Researcher: The target is the Holliday junction resolvase RuvX from Mycoplasmopsis: MRKLALDIGAASCGFAITDEQEIISSSLINLKFPENDFERIYEQIKIYLSEYKIDGLVIGYPLKIDGSKSSTTLMVEEVTERIKEIFNLPILFVNEQYSTKKAHWSND

The starting minibinder is: MKRRIRTYYILYYYLFEQAGSGARVYRNALNYLRNVLQQIPDDDDDDDDDEKFREFQERFQQFLQRLLQQQQQQQ

The predicted pose of the binder on its target:
């Protein structure tokens, strides 16, 4: 079974998916939608669930460099709660701070 | 383009956390992706994103294939 990744923004959401063995990943789309129209994300997840055998979601978690939450972080948390209500799937957060050269750790 | 590459980063970070003893390949992939993301302007809005993204995908896939081959040769 595959994992589906989401990078949630206010007007777009990036999607990527693993192979069946979870060894490599492929980009799917960058879905664009009117600001805060998050129903478009839920509809797209339904489409991928019908096309692929997905057993979990991996969602980017956009903390600030100092580890504190931003308004984007809070938006992602709210959208994720809706996703949990609609889809009974395991969800894992991945800290997006590591997308920079200096990873943010508690002892950085 | 930056969001599409960051979505790759999210998945490879997940794979890194699951990999246990095999994590070196995913750590190198994450370092590669991090370096690419730093080179992309924050206001990347350009119409050529699909072609630039395909070029990125080809280079990244070649990089991954080299890492996987090197790992196999260390046996």

Modeller: Every structure and outcome here is computed, and none is measured.

Researcher: Is the T7W, I10Y, Q38N mutant predicted to retain less affinity than the starting design, our baseline?

Modeller: Yes, far less, and no reliable pose emerges. In the binder's first helix, Thr7 rests against target Ala5, Gly14, Phe15 and Ala16, and Ile10 against a patch including Val58, Gly60 and Val94. Large rings probably crowd these sites, though Gln38, at the interface's edge, changes too.

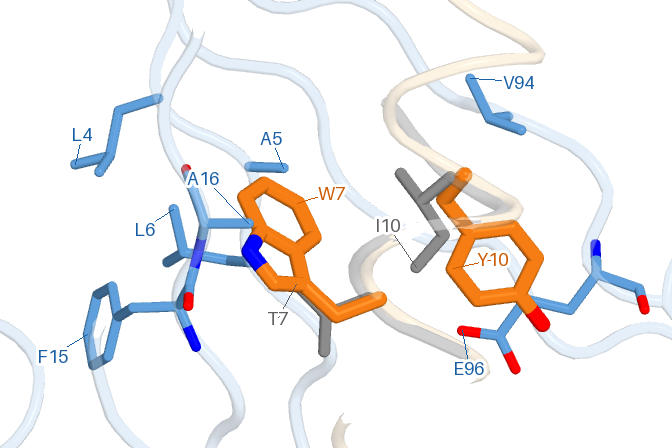
T7W and I10Y, laid onto the earlier pose near target Ala5, Phe15 and Val94, with old side chains gray, new ones orange and target residues blue. Only one of the repeated predictions is pictured each time, with dashes for its possible hydrogen bonds; some don't hold up in repeat predictions, and the text doesn't count them.

Researcher: Is predicted binding stronger or weaker with Y9M and Y12P?

Modeller: Much weaker, with no dependable placement. Binder Tyr9 normally touches target Tyr98 and Ser99, while Tyr12 hydrogen-bonds to the target's Ser25 backbone. Proline cannot make that side-chain bond and may also kink the helix.

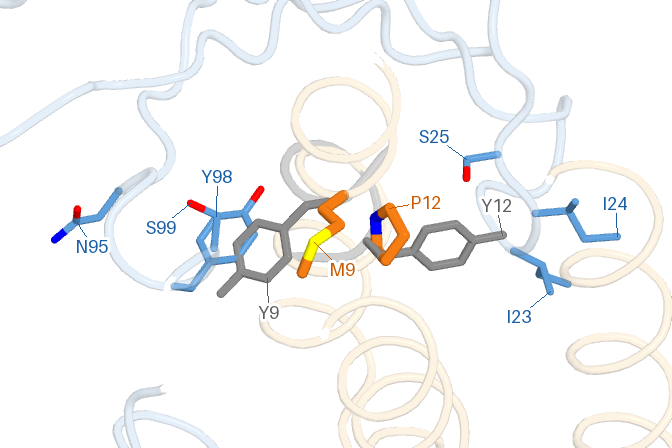
Y9M and Y12P near target Ile24, Ser25 and Tyr98.

Researcher: Can R3H, R6K, I10Q and Y13V be regarded as beneficial?

Modeller: No, they are predicted to be highly detrimental, leaving the pose uncertain. Binder Arg3 and Arg6 form salt bridges with target Asp7, and Arg6 also with Glu96. Disturbing these while reducing nonpolar cover of target Val94 at positions 10 and 13 could explain it.

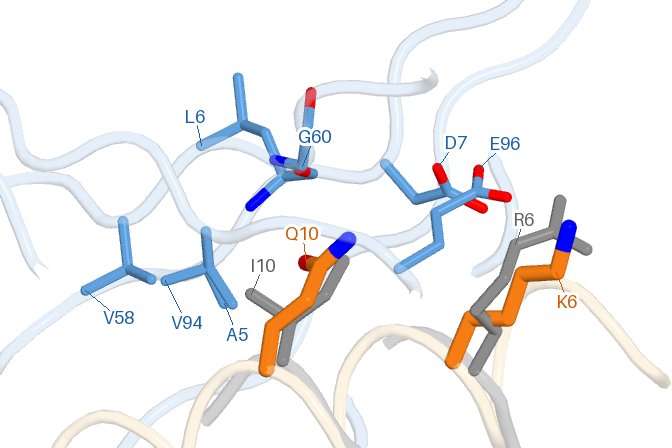
I10Q and R6K near target Asp7, Val58 and Glu96.

Researcher: Do L11M, F16Y and Q70E bring about stronger binding?

Modeller: Yes, in the prediction, and this mutant becomes the baseline. Binder Met11 keeps leucine's contacts with target Ala5, Ile17, Thr18 and Ser25, trading Ala16 for Lys3 and Leu4. Its flexible chain may fit this strand surface better. The other swaps make no lasting target contact but cannot be discounted.

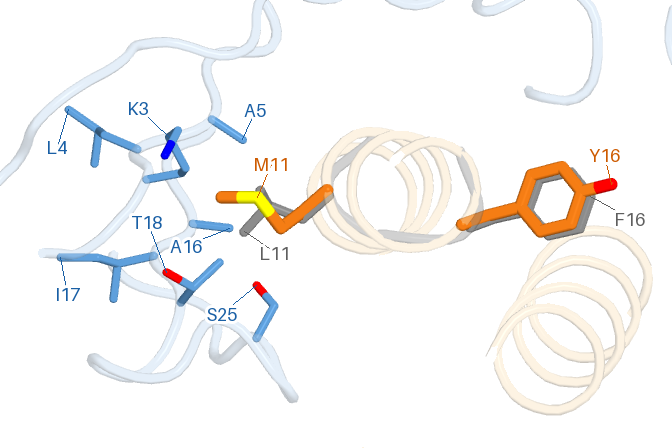
L11M and F16Y with target Lys3, Leu4, Ala5 and Ile17.

Researcher: Does the K2L, T7Q, D45Q mutant retain less affinity?

Modeller: Yes, far less is predicted. Binder Gln7 trades target Ala5 for Asp7, and neighbouring Tyr8 loses target Ser25 and Ser26. The longer side chain may displace the helix. Positions 2 and 45 have little or no target contact.

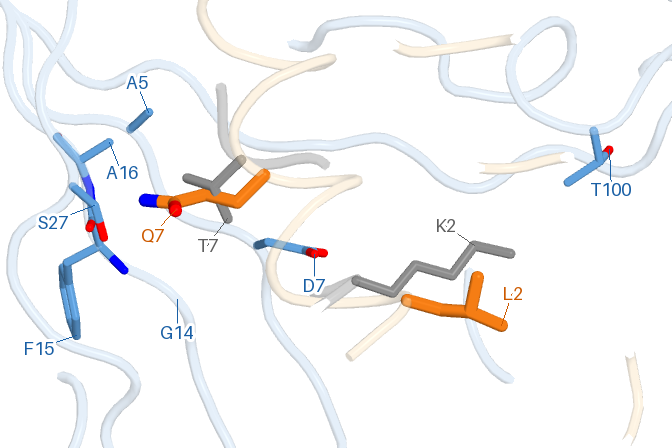
T7Q and K2L with target Ala5, Asp7 and Phe15.

Researcher: Stronger or weaker with R34Q?

Modeller: Neither; predicted binding is about equal. In the binder's second helix, Arg34 leans on target Tyr98. Glutamine hydrogen-bonds to the backbone of Tyr98 and Lys101 and touches Ser99 through Lys102, yet these additions bring no clear gain.

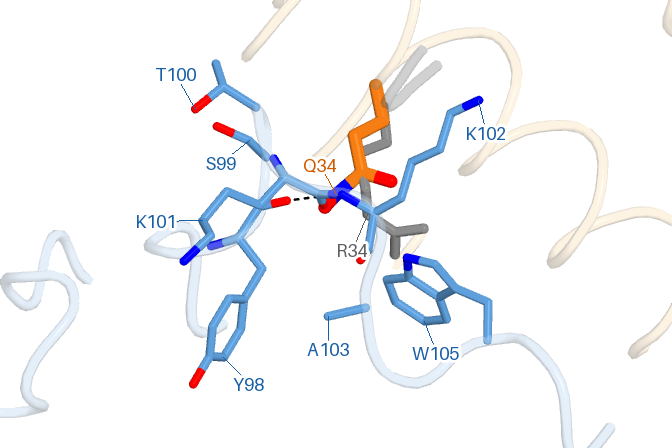
R34Q beside target Tyr98 through Lys102.

Researcher: Are R3K, I10Q and R34I beneficial?

Modeller: No, the prediction is detrimental. Binder Lys3 keeps the salt bridge to target Asp7 but lacks arginine's hydrogen bond to Ser12. Binder Gln10 gains a hydrogen bond to target Glu96 and loses Val94, while Ile34 shifts from target Tyr98 to Trp105. The losses at 3 and 10 plausibly outweigh the new bond.

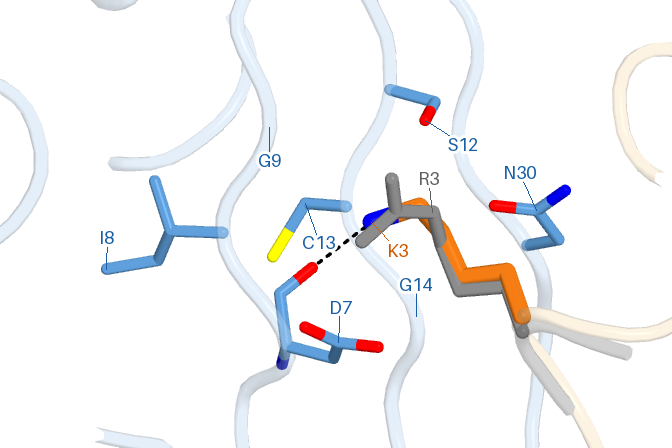
R3K beside target Asp7, Ser12 and Asn30.

Researcher: Do I10F and Y14R strengthen binding?

Modeller: No, predicted binding weakens sharply, and the pose is unresolved. Binder Tyr14 lies against target Lys3, Val58 and Leu92 and hydrogen-bonds to Glu22. Arginine would put positive charge beside a lysine and nonpolar residues, while phenylalanine may overfill the Ile10 site.

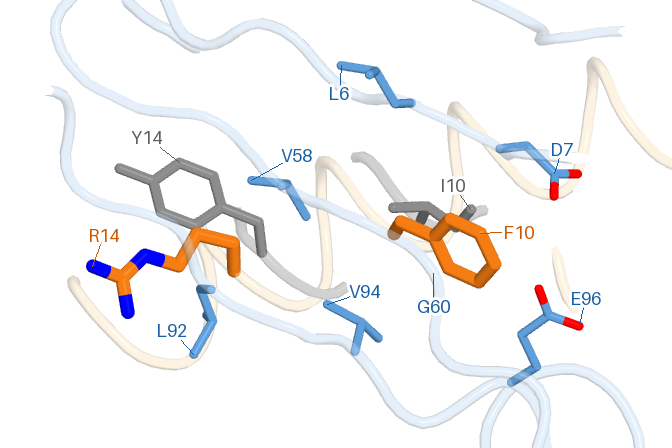
I10F and Y14R near target Val58, Leu92 and Val94.

Researcher: Does the R34Y mutant retain less affinity?

Modeller: No, it is expected to retain about the same. Binder Tyr34 leaves target Tyr98 for Ser99 through Lys102, hydrogen-bonding to the Lys102 backbone. As with glutamine, extra contact along this stretch seems to matter little.

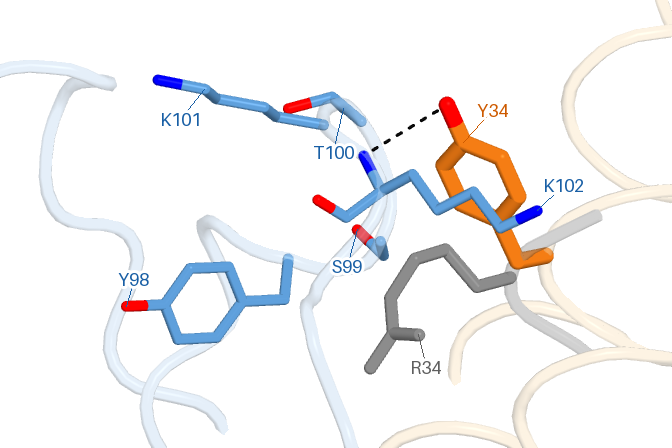
R34Y beside target Ser99 through Lys102.

Researcher: Stronger or weaker with Y9M and Y26M?

Modeller: Weaker, as modelled. Binder Met9 still touches target Tyr98, but Met26 only grazes target Ile23, where tyrosine both packs and hydrogen-bonds to the backbone. The missing hydroxyl is a likely cause, though neither swap is tested alone.

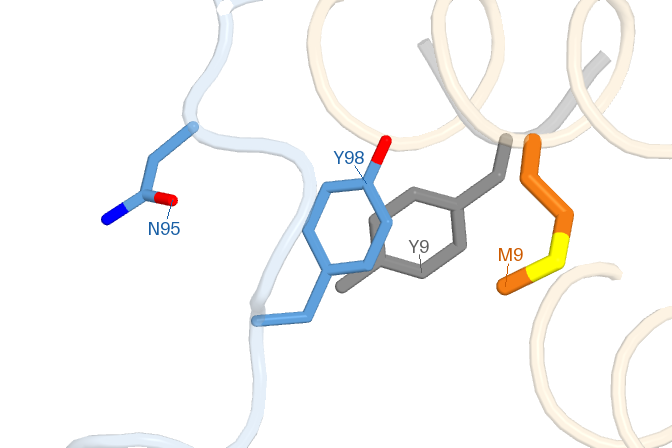
Y9M beside target Asn95 and Tyr98.

Researcher: Are K2R and L15R beneficial?

Modeller: No, they are computed to be detrimental. Position 2 stays off the target. Binder Arg15 replaces leucine's packing on target Glu22 and Ile24 with hydrogen bonds to Ser25 and the Glu22 and Ile23 backbones. Meanwhile binder Tyr8 and Met11 lose contacts, suggesting that the helix sits less well.

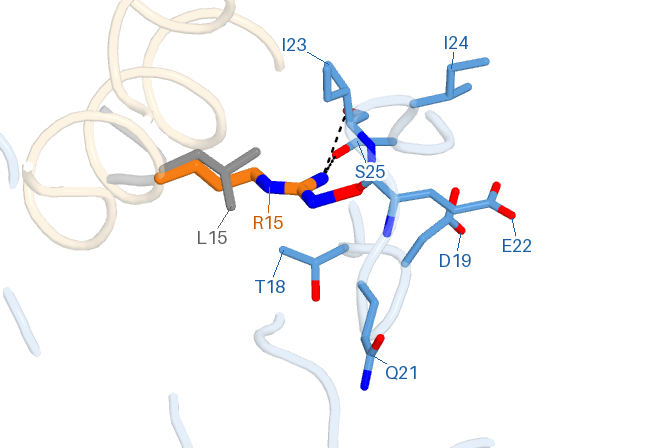
L15R beside target Glu22, Ile23 and Ser25.

Researcher: Do I10L, L15W, Q38L and D45N give stronger binding?

Modeller: No, predicted binding is far weaker. Binder Trp15 spreads over target Thr18 and Glu22 through Ser25, but Leu10 loses target Glu96, and binder Thr7 loses target Ala5 and Ala16. Added bulk may lever the helix away. Positions 38 and 45 hold no persistent contact.

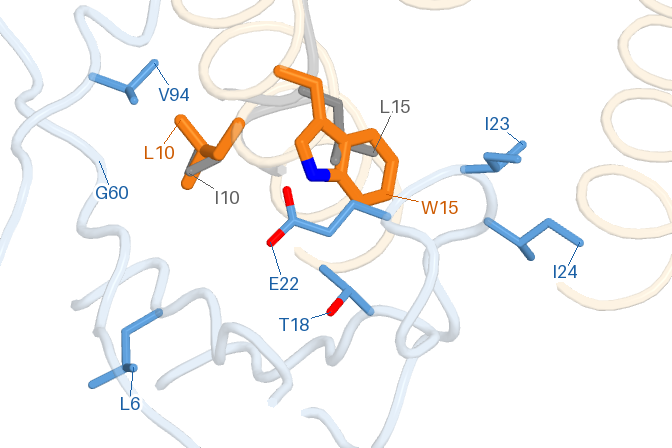
I10L and L15W near target Glu22, Ile24 and Val94.

Researcher: Does the Y9R, Y13T, E17Q mutant retain less affinity?

Modeller: No, about the same is predicted, so the baseline stands. Binder Arg9 exchanges contact with target Tyr98 for a salt bridge to Glu96 and contact with Ser99. Binder Thr13 still reaches target Val94, and position 17 stays clear of the target.

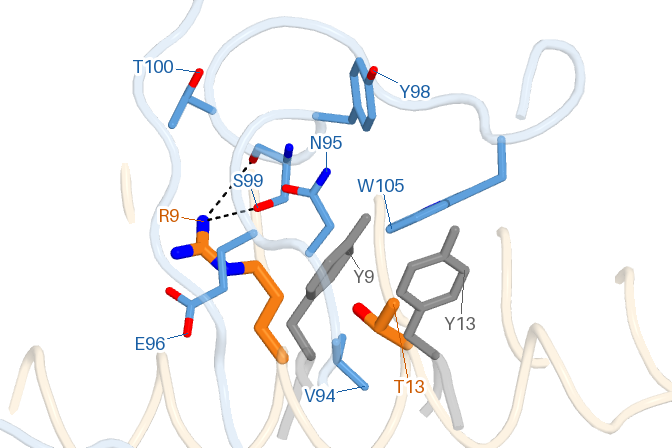
Y9R and Y13T near target Val94, Glu96 and Tyr98.

Researcher: Stronger or weaker with Y13T and V36A?

Modeller: Stronger, by prediction, and both swaps enter the baseline. Binder Thr13 touches target Val94 as tyrosine does, so a small side chain appears sufficient. Position 36 has no regular target contact. The contacts don't explain the gain or show which swap supplies it.

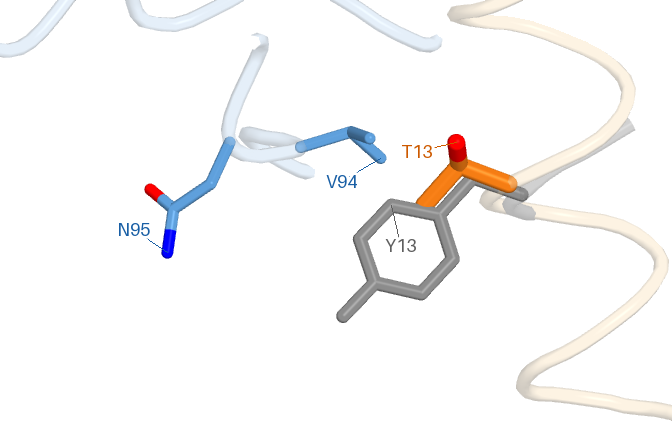
Y13T beside target Val94 and Asn95.

Researcher: Are Y9R, G22L, N35R and Q65R beneficial?

Modeller: Yes, they are predicted to be, and all are carried forward. Binder Arg9 again leaves target Tyr98 to pair with Glu96, and binder Ile10 regains target Val58. Binder Leu22 brushes target Ile23, while Arg35 and Arg65 make no sustained contact. The charge pair may help, but the earlier Arg9 mutant gains nothing overall, so credit stays shared.

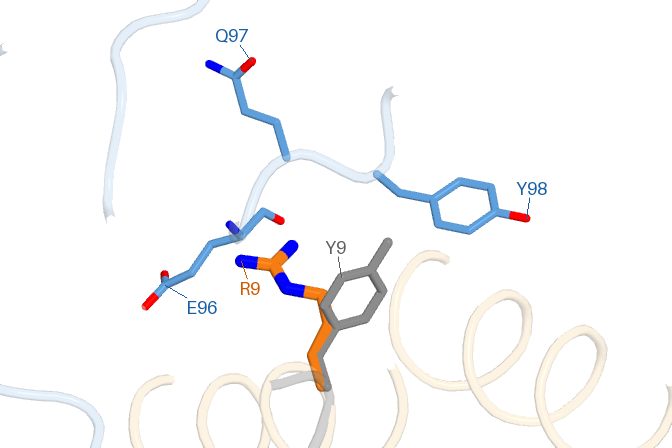
Y9R beside target Glu96 and Tyr98.

Researcher: Does Q57D bring about stronger binding?

Modeller: Yes, stronger binding is predicted, making this the baseline. Gln57, in the binder's third helix, only skims target Ser27, and aspartate has no stable target contact. This swap alone produces the gain, but the contacts don't reveal why.

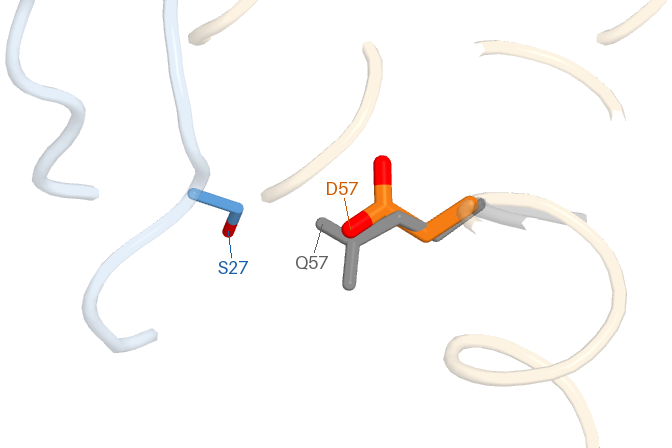
Q57D near target Ser27.

Researcher: Does the N31R, R34Q, Q72R mutant retain less affinity?

Modeller: No, predicted affinity is about the same. Binder Arg31 hydrogen-bonds to the target's Trp105 backbone and touches Ser106, where asparagine merely grazes Ala103. Position 34 stays marginal and 72 stays off the target. Added contact in this region again brings no clear benefit.

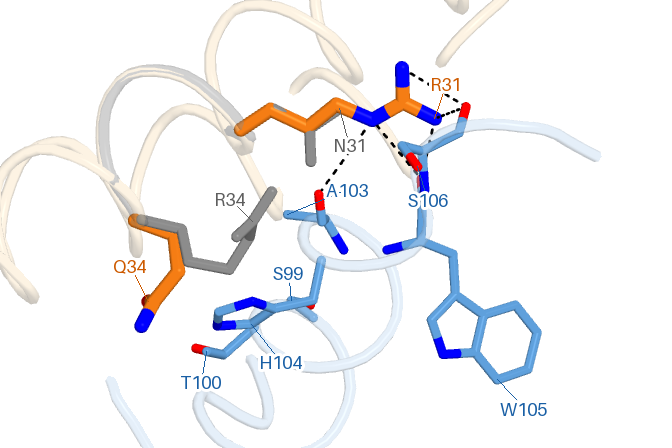
N31R and R34Q near target Thr100, Trp105 and Ser106.

Researcher: Which design is best overall?

Modeller: The one carrying Y9R, L11M, Y13T, F16Y, G22L, N35R, V36A, Q57D, Q65R and Q70E. It has a confident modelled interface and is predicted to bind far better than the start: MKRRIRTYRIMYTYLYEQAGSLARVYRNALNYLRRALQQIPDDDDDDDDDEKFREFDERFQQFLRRLLQEQQQQQ

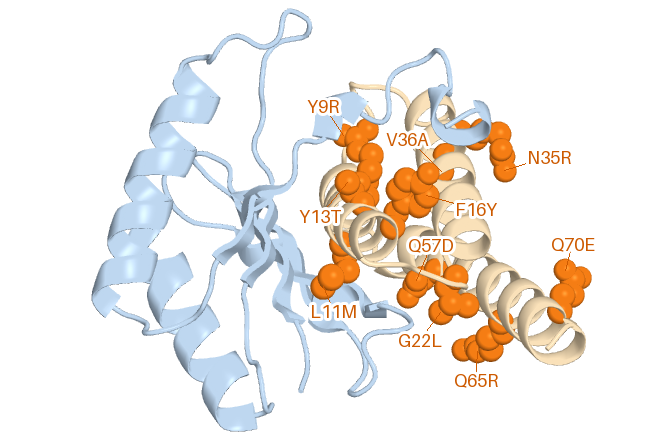
The final complex, with the target pale blue, the binder pale orange and side chains that differ from the start as orange spheres.

Researcher: What does this target want from a binder?

Modeller: The predictions favor a closely fitted first helix. On the binder, that means Arg3 and Arg6 facing target Asp7, Arg9 facing Glu96, compact Thr7 against Gly14 through Ala16, and Ile10 against Val58 and Gly60. Flexible Met11, small Thr13 and nonpolar Leu15 complete that face. Binder tyrosines 8, 12 and 26 combine packing with hydrogen bonds to the backbone of target Ser27, Ser25 and Ile23, while Tyr14 bonds to target Glu22.

The predictions argue against larger residues at 7 or 15, replacing Arg3, Ile10, Tyr14 or Tyr26, and proline within the first helix, though all these cautions come from combined swaps. Extra contacts from binder positions 31 and 34 earn little, whereas a position off the interface, such as 57, can still matter.